The target was a pentapeptide repeat-containing protein from the FCB group of bacteria, or possibly one domain of it. Its binding site lay mostly on loops, where hydrophobic and small polar side chains mingled with arginines and a lysine, and took in the start of the chain as well.

Target sequence: MANLEHVAILKRGPESWNEWRRENPDVVPDLRVARLRGAKLGNIDLSGALLSIAILHSADLSGANLRGADLSSANLEKVLLVGADLEGADLRGTKFTGGDLRRANLSGVDLRSGVLYNANLEGTDLSGADLGSTLVYDAPNLTIEQLCSAGSLWLTELNERRSLAEQHCPHLLERPAAAE

The starting design was a helical minibinder of 67 residues: DLYENMVEQFKEFFKYAIQVAKENGDEKNLKYWQKQLDDVENGKLPESQYEQYELIDEAWDYIEKYQ

Predicted structure:
Amino acid sequence: MANLEHVAILKRGPESWNEWRRENPDVVPDLRVARLRGAKLGNIDLSGALLSIAILHSADLSGANLRGADLSSANLEKVLLVGADLEGADLRGTKFTGGDLRRANLSGVDLRSGVLYNANLEGTDLSGADLGSTLVYDAPNLTIEQLCSAGSLWLTELNERRSLAEQHCPHLLERPAAAE
Amino acid sequence: DLYENMVEQFKEFFKYAIQVAKENGDEKNLKYWQKQLDDVENGKLPESQYEQYELIDEAWDYIEKYQ
């Protein structure tokens, strides 16, 4: 569960939080299971933070640094992540339903069992992302080029985009050796 | 794995709610949170993530009542 001292610092706002991160570079933020609905977290440094099972529904994380963060099983429905950096984050089982991820960096993320239903992915970088078993249908502005930039589409629920993926990047639809 | 991590987080969280109930002599809620812990230990986590988040909300509401 979350470290309550870390939650208290977070509630002071992103400027106070970022100062605390600079002063405490060796501390891993622990925000697991935290309630952060609608939190104003623009440009916050949450890099490497533990956010598994956190409730971030409708939070503003625009421009946030989430590199290498653990967001597994987090609720990010209707989140604002415009221009956020999530490179290498653990997003397994994370819900982005209705989220705004325009121009976010999701390169190298683990999105297995994630949900991108009705998420805006315009300009989102999916390079090397693991989309295994990810629900990707009804994501507006998602292009075949973005999908084929991924690291894996093994068991990805592509619906109407499946035939295009078979045509343009069939090797990504195969079981990856490391998926076991 | 993802499920095992979720189970361990819920166990830790409910143990904290049980501790709060014990410290305040709240026998009704002690029984309630003990049941939630027992269910998770027996693999009975709610299937819906929505229900899981509601249970997290309920636990936080209880804990914060005594802060």
């Amino acid at each position: 569960m979350a470290n309550l001292e870390h939650v208290a610092i977070l509630k002071r706002g992103p400027e106070s939080w970022n100062e605390w991160r600079r002063e405490n570079p060796d501390v891993v933020p622990d925000l697991r299971v935290a309630r952060l609905r609608g939190a104003k977290l623009g440009n916050i440094d949450l890099s490497g933070a533990l956010l598994s099972i956190a409730i971030l529904h409708s939070a503003d994380l625009s421009g946030a640094n989430l590199r290498g963060a653990d967001l597994s099983s987090a609720n990010l429905e209707k989140v604002l992540l415009v221009g956020a950096d999530l490179e290498g984050a653990d997003l397994r089982g994370t819900k982005f339903t209705g989220g705004d991820l325009r121009r976010a960096n999701l390169s190298g993320v683990d999105l297995r069992s994630g949900v991108l239903y009705n998420a805006n992915l315009e300009g989102t970088d999916l390079s090397g992302a693991d989309l295994g078993s990810t629900l990707v249908y009804d994501a507006p502005n998602l292009t075949i080029e973005q999908l084929c930039s991924a690291g894996s589409l093994w068991l990805t629920e592509l619906n109407e985009r499946r035939s295009l993926a078979e045509q343009h990047c069939p090797h990504l639809l195969e079981r990856p050796a490391a998926a076991e | 794995d993802l499920y095992e991590n979720m189970v361990e987080q819920f166990k830790e969280f409910f143990k904290y709610a049980i501790q709060v109930a014990k410290e305040n002599g709240d026998e009704k809620n002690l029984k309630y949170w003990q049941k939630q812990l027992d269910d998770v230990e027996n693999g009975k986590l709610p299937e819906s993530q929505y229900e899981q988040y509601e249970l997290i909300d309920e636990a936080w509401d209880y804990i914060e009542k005594y802060q």

All structures and outcomes here were computed by a model, and none was measured in the lab. The binder met the target with its first and third helices. Each mutant was made from the running best and compared with it.

Phe13→Ile, in the binder's first helix, was predicted to be harmless. Phenylalanine had rested against the target's Met1, and isoleucine did the same, so a smaller hydrophobic side chain seemed to serve equally well. With nothing gained, the starting design remained the running best.

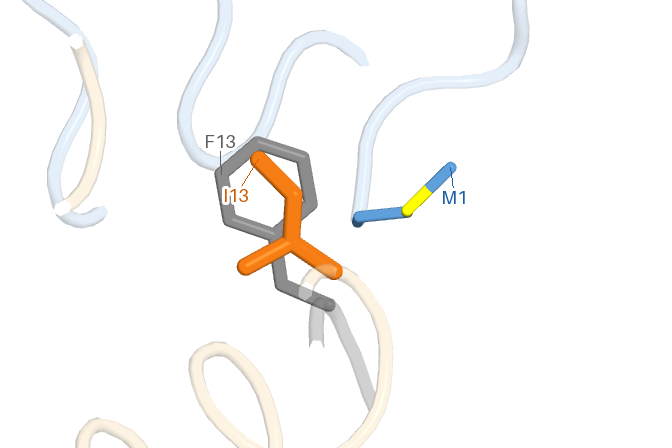
Phe13→Ile beside the target's Met1, with the old side chain in gray, the new one in orange and target residues in blue. Here and below, any dashes link polar atoms that lie close in one sampled model; the text follows the consensus of the predictions, so the two can differ.

Glu58→Lys left predicted affinity about where it was. This position lay on the third helix, but neither side chain made lasting contact with the target, which probably explains why a full charge reversal mattered so little. It was not kept.

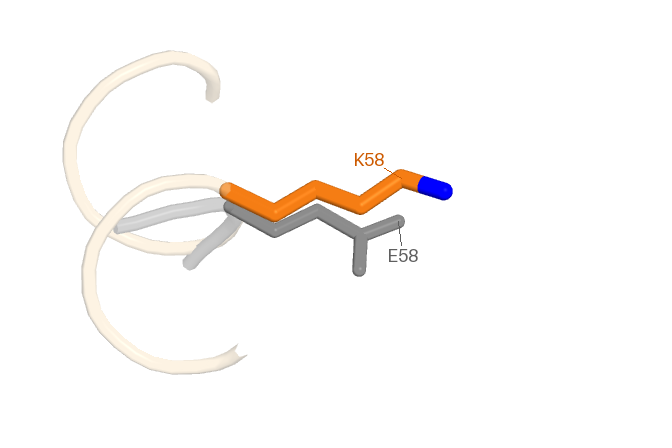
Glu58→Lys, with no target residue near enough to be drawn.

Trp60→Val was predicted to impair binding severely. The tryptophan, also on the third helix, had lain against the target's Met1, Leu4 and Arg35 and hydrogen-bonded to the backbone of Val33. Valine has neither the broad ring nor a side-chain hydrogen-bond donor, and the model could no longer place the binder with confidence.

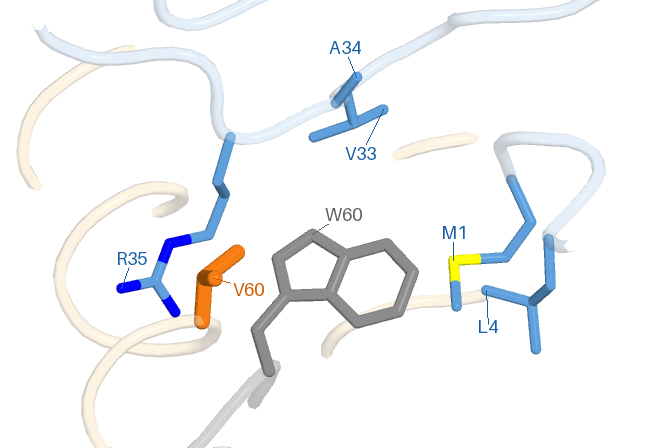
Trp60→Val among the target's Met1, Leu4, Val33, Ala34 and Arg35.

The mutant Tyr53→Val + Asp57→Val scored far below the running best. On the third helix, Tyr53 had pressed against the target's Ile55 and Asn75 and hydrogen-bonded to the backbone at Ser73 and Asn75, while Asp57 had formed salt bridges with Arg35 and Arg37. Valine side chains can supply neither kind of polar interaction. No reliable complex emerged, and the loss could not be divided between the two replacements.

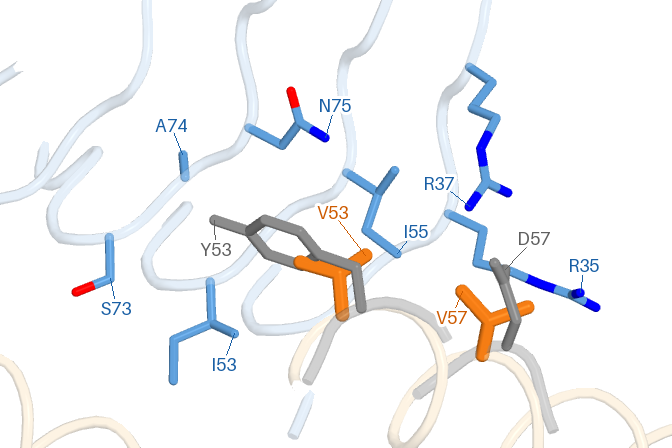
Tyr53→Val + Asp57→Val laid onto the earlier design's pose, near the target's Arg35, Arg37, Ile55, Ser73 and Asn75.

With Asp57→Tyr alone, predicted affinity decreased sharply and the binder's position became uncertain. A bulky neutral ring had taken the place of the carboxylate that paired with the target's Arg35 and Arg37. The lost charge was a likely cause, although crowding may have contributed.

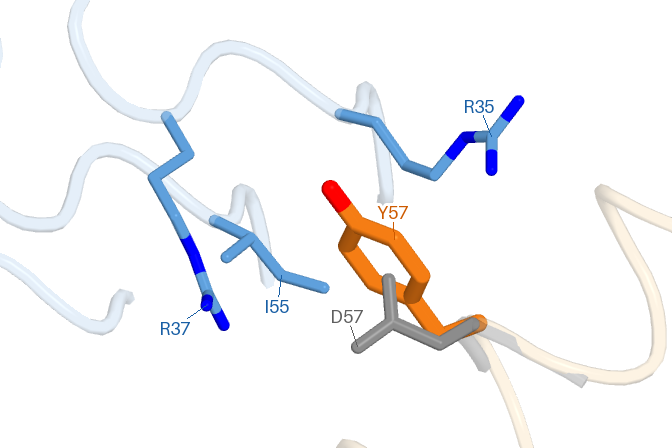
Asp57→Tyr next to the target's Arg35, Arg37 and Ile55.

Tyr53→Pro + Ile56→Tyr was a much poorer predicted binder, with no dependable docking arrangement. Proline removed the tyrosine's ring and hydrogen bonds, and it tends to distort helices. A turn further along, Ile56 had made a hydrophobic contact with the target's Val33 and Ile55, where tyrosine may have been too large. Either replacement could have done the damage.

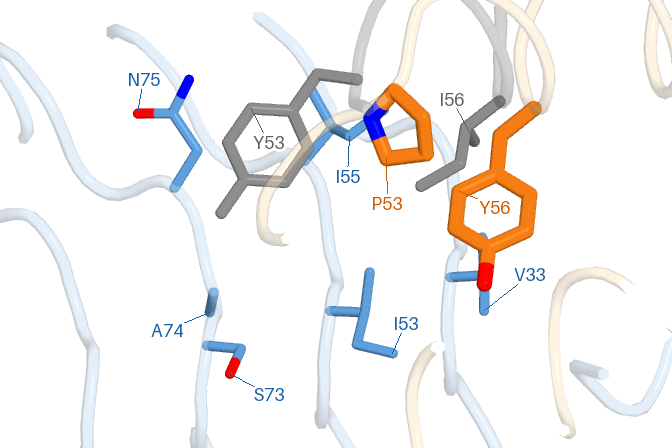
Tyr53→Pro + Ile56→Tyr with the target's Val33, Ile53, Ile55, Ser73 and Asn75.

Glu64→Lys was predicted to be very harmful. Near the end of the third helix, the glutamate had joined the binder's Asp57 and Asp61 in pairing with the target's Arg35. Lysine presumably turned that attraction into repulsion, and the model found no convincing way to dock the mutant. The same charge reversal had been tolerated at position 58, which had no target partner.

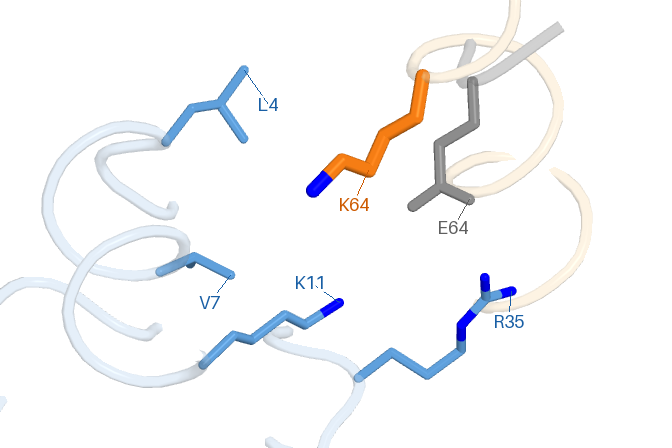
Glu64→Lys near the target's Leu4, Val7, Lys11 and Arg35.

Ile56→Tyr + Trp60→Glu also scored far below the running best, and its placement was unreliable. The residues replaced had together covered a largely hydrophobic stretch of the target, including Met1, Leu4, Val33 and Ile55. The mutant offered that surface a larger, more polar ring and a charge, and this comparison could not separate their effects.

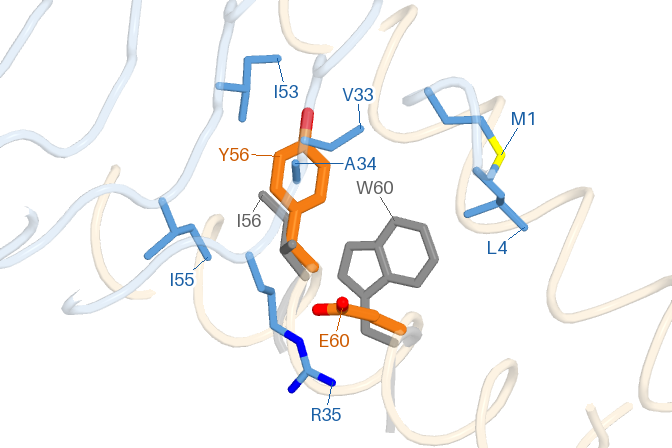
Ile56→Tyr + Trp60→Glu laid onto the earlier design's pose, by the target's Met1, Leu4, Val33, Arg35 and Ile55.

Tyr3→Arg + Asp57→Glu was predicted to improve binding and became the running best. Position 3, on the first helix, had no stable target contact with either side chain. Glu57 kept the salt bridges to the target's Arg35 and Arg37, and its longer side chain also lay against Arg35 and Ile55. Nearby, the binder's Tyr53 gained packing and a backbone hydrogen bond with the target's Ala74. Extra reach with the same charge is a plausible explanation, but neither replacement was tested alone, so the credit belongs to the pair.

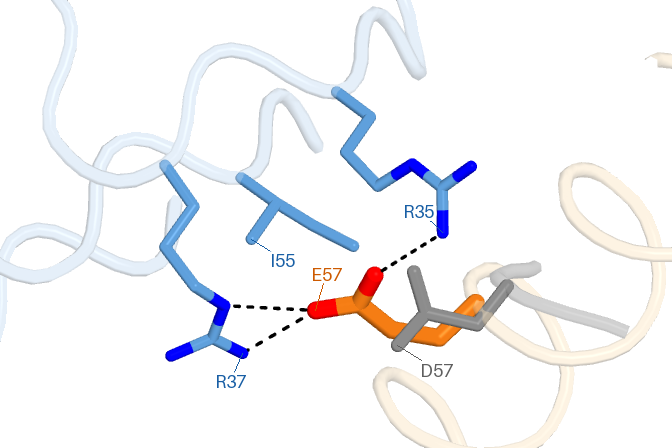
Asp57→Glu with the target's Arg35, Arg37 and Ile55.

Asn5→His caused a large decrease in predicted affinity. The asparagine, on the first helix, had hydrogen-bonded to the target's Ser52. Histidine can form hydrogen bonds too, but its larger, rigid ring may not have fitted the same geometry. The mutant had no well-defined bound position, so the cause could not be confirmed.

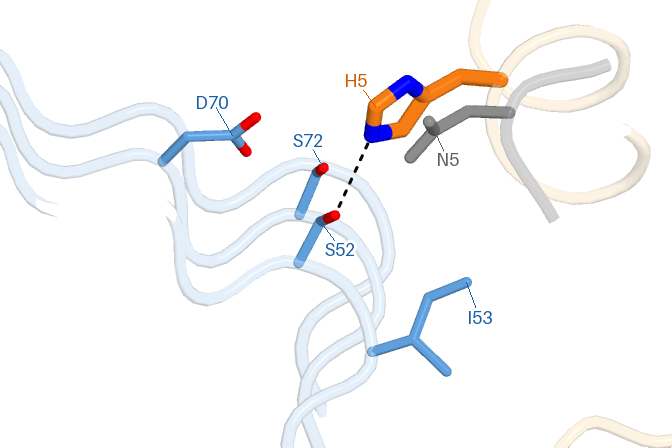
Asn5→His near the target's Ser52, Ile53, Asp70 and Ser72.

Tyr50→Asp was predicted to be helpful, and it was carried forward along with Arg3 and Glu57. Early in the third helix, the tyrosine had only grazed the target's Lys95, whereas aspartate formed a salt bridge with it. There were apparent costs: Asp50 sat near the like-charged Glu77 of the target, and the binder's Glu57 lost its packing against Arg35 and Ile55. The new charge pair seemed to outweigh both.

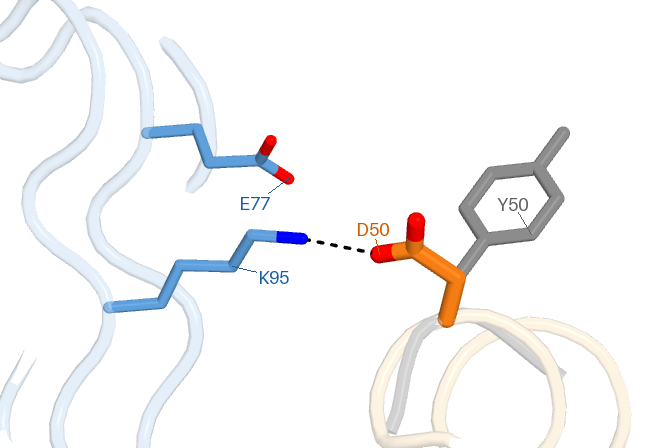
Tyr50→Asp with the target's Glu77 and Lys95.

Tyr53→Trp scored about level with this running best and was not adopted. Tryptophan preserved the packing against the target's Ile55, Ala74 and Asn75 and the hydrogen bond to the Ser73 backbone. It reached Lys95 too, and the binder's Glu57 touched Ile55 again, but the hydrogen bond to Ala74 was gone. The gains and the loss may have roughly cancelled.

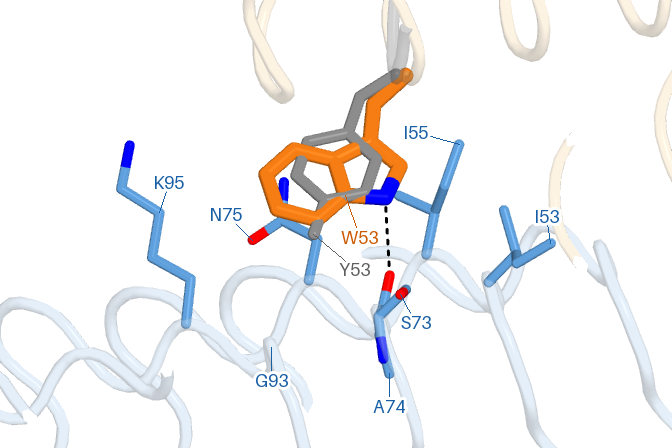
Tyr53→Trp among the target's Ile55, Ser73, Ala74, Asn75 and Lys95.

Tyr53→Ser made a far poorer predicted binder. Serine still touched the target's Ile55, but it lost the contacts with Ala74 and Asn75 and the backbone hydrogen bonds. Renewed packing of the binder's Glu57 against Arg35 and Ile55 did not make up for this. Set beside the tryptophan result, it suggested that position 53 needed a large ring to reach the loop, and that a hydroxyl on a short side chain was not enough.

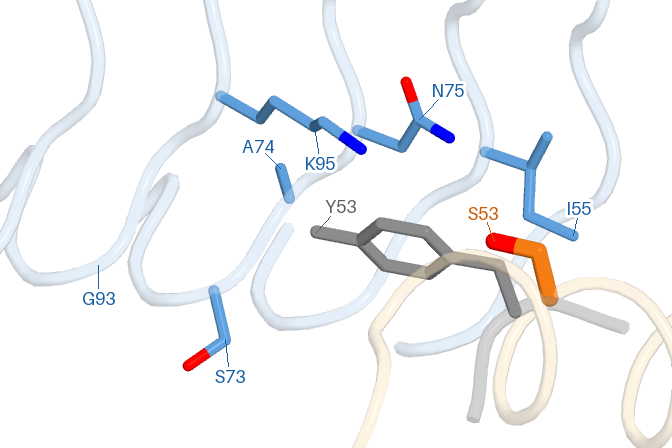
Tyr53→Ser facing the target's Ile55, Ser73, Ala74 and Asn75.

Trp60→Glu, this time by itself, was predicted to impair binding greatly, and the model could not settle on a complex. In the running best, tryptophan lay against the target's Leu4 and Arg35 and hydrogen-bonded to the Val33 backbone. An acid might seem a natural partner for Arg35, but glutamate, like valine earlier, lacked the flat surface and the donor that this position apparently required.

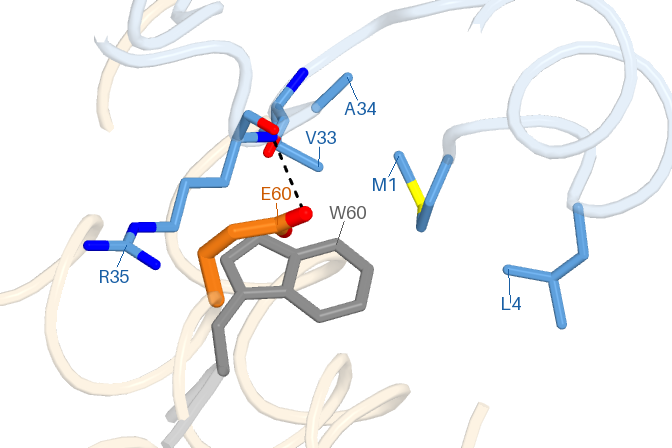
Trp60→Glu beside the target's Met1, Leu4, Val33, Ala34 and Arg35.

Phe10→Met + Tyr53→Trp made little difference to predicted affinity and was set aside. Position 10, on the first helix, had no persistent target contact before or after. Trp53 again hydrogen-bonded to the target's Ser73 backbone and reached Lys95, though it lost Ile55 and the hydrogen bond to Ala74. The binder's Glu57 gained packing on Arg35 and Ile55, while its Trp60 lost Leu4. Since Trp53 alone had been neutral, Met10 appeared to be tolerated.

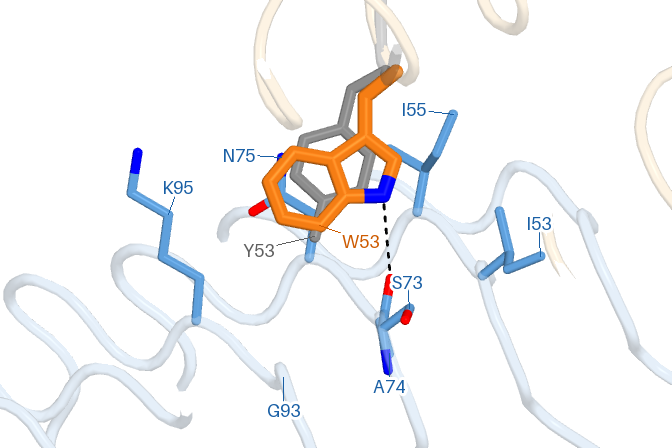
Tyr53→Trp in the mutant that also carried Phe10→Met, with the target's Ile55, Ser73, Ala74, Asn75 and Lys95.

Phe13→Ile + Tyr53→Trp was predicted to be harmless, as each replacement had been separately, and the running best stood. Phe13 had by now been touching the target's Met1 and Val33, whereas isoleucine only brushed Met1. Trp53 kept the Ser73 hydrogen bond, lost the one to Ala74 and added packing on Ser73 and Lys95. New contacts from the binder's Trp60 to Met1, and from its Glu57 to Arg35 and Ile55, may have offset the losses.

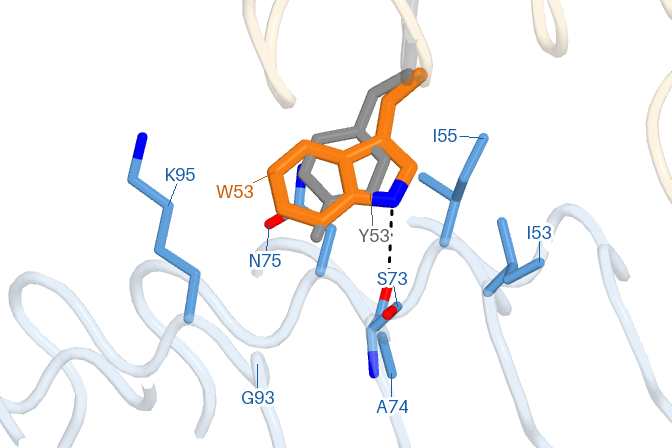
Tyr53→Trp in the mutant that also carried Phe13→Ile, with the target's Ile55, Ser73, Ala74, Asn75 and Lys95.

Asp61→Pro scored below the running best. The aspartate's salt bridge to the target's Arg35 disappeared, and proline made no lasting contact in its place. The binder's Glu64 also left Arg35 and paired with the target's Lys11, while Glu57 gained packing on Arg35 and Trp60 on Ala34. Weaker charge pairing around Arg35, perhaps with some strain from a proline in the helix, was the likely reason.

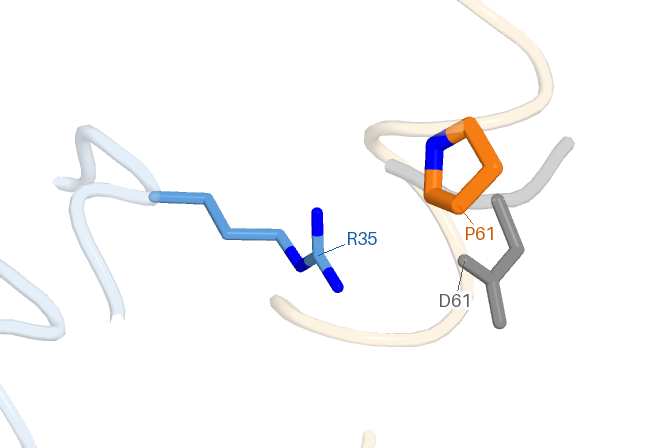
Asp61→Pro next to the target's Arg35.

The best design overall therefore carried Tyr3→Arg + Tyr50→Asp + Asp57→Glu. It was a far better predicted binder than the start, and its interface was modelled with confidence.

Final sequence: DLRENMVEQFKEFFKYAIQVAKENGDEKNLKYWQKQLDDVENGKLPESQDEQYELIEEAWDYIEKYQ

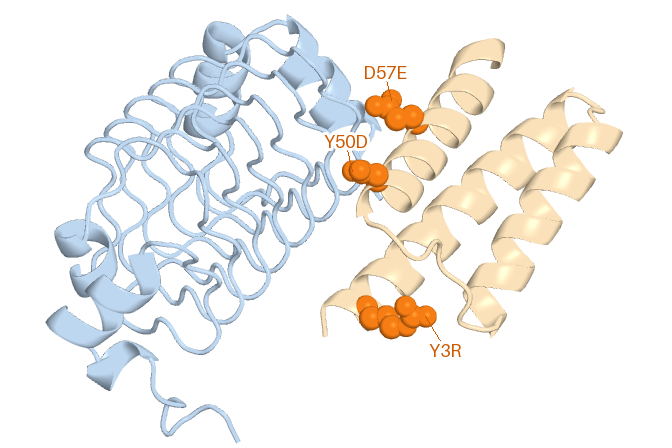
The final complex, with the target in pale blue, the binder in pale orange and the side chains that differ from the start as orange spheres.

Against this target, the predictions favored a third helix that combined large aromatic side chains with well-placed acids. Binder position 60 wanted tryptophan, lying against the target's Leu4 and Arg35 and hydrogen-bonding to the Val33 backbone. Position 53 wanted tyrosine or tryptophan to reach the loop from Ser73 to Asn75. Between them, Ile56 covered the target's Val33 and Ile55, although it was never replaced on its own. Acids were favored at 57, 61 and 64, around the target's Arg35 and, for 57, Arg37, and at 50, facing Lys95. On the first helix, asparagine was preferred to histidine at 5, opposite the target's Ser52, while binder positions 10, 13 and 58 accepted the replacements tried. The predictions argued against small or acidic residues in place of the key aromatics, a bulky neutral ring at 57, a positive charge at 64 and proline at 61.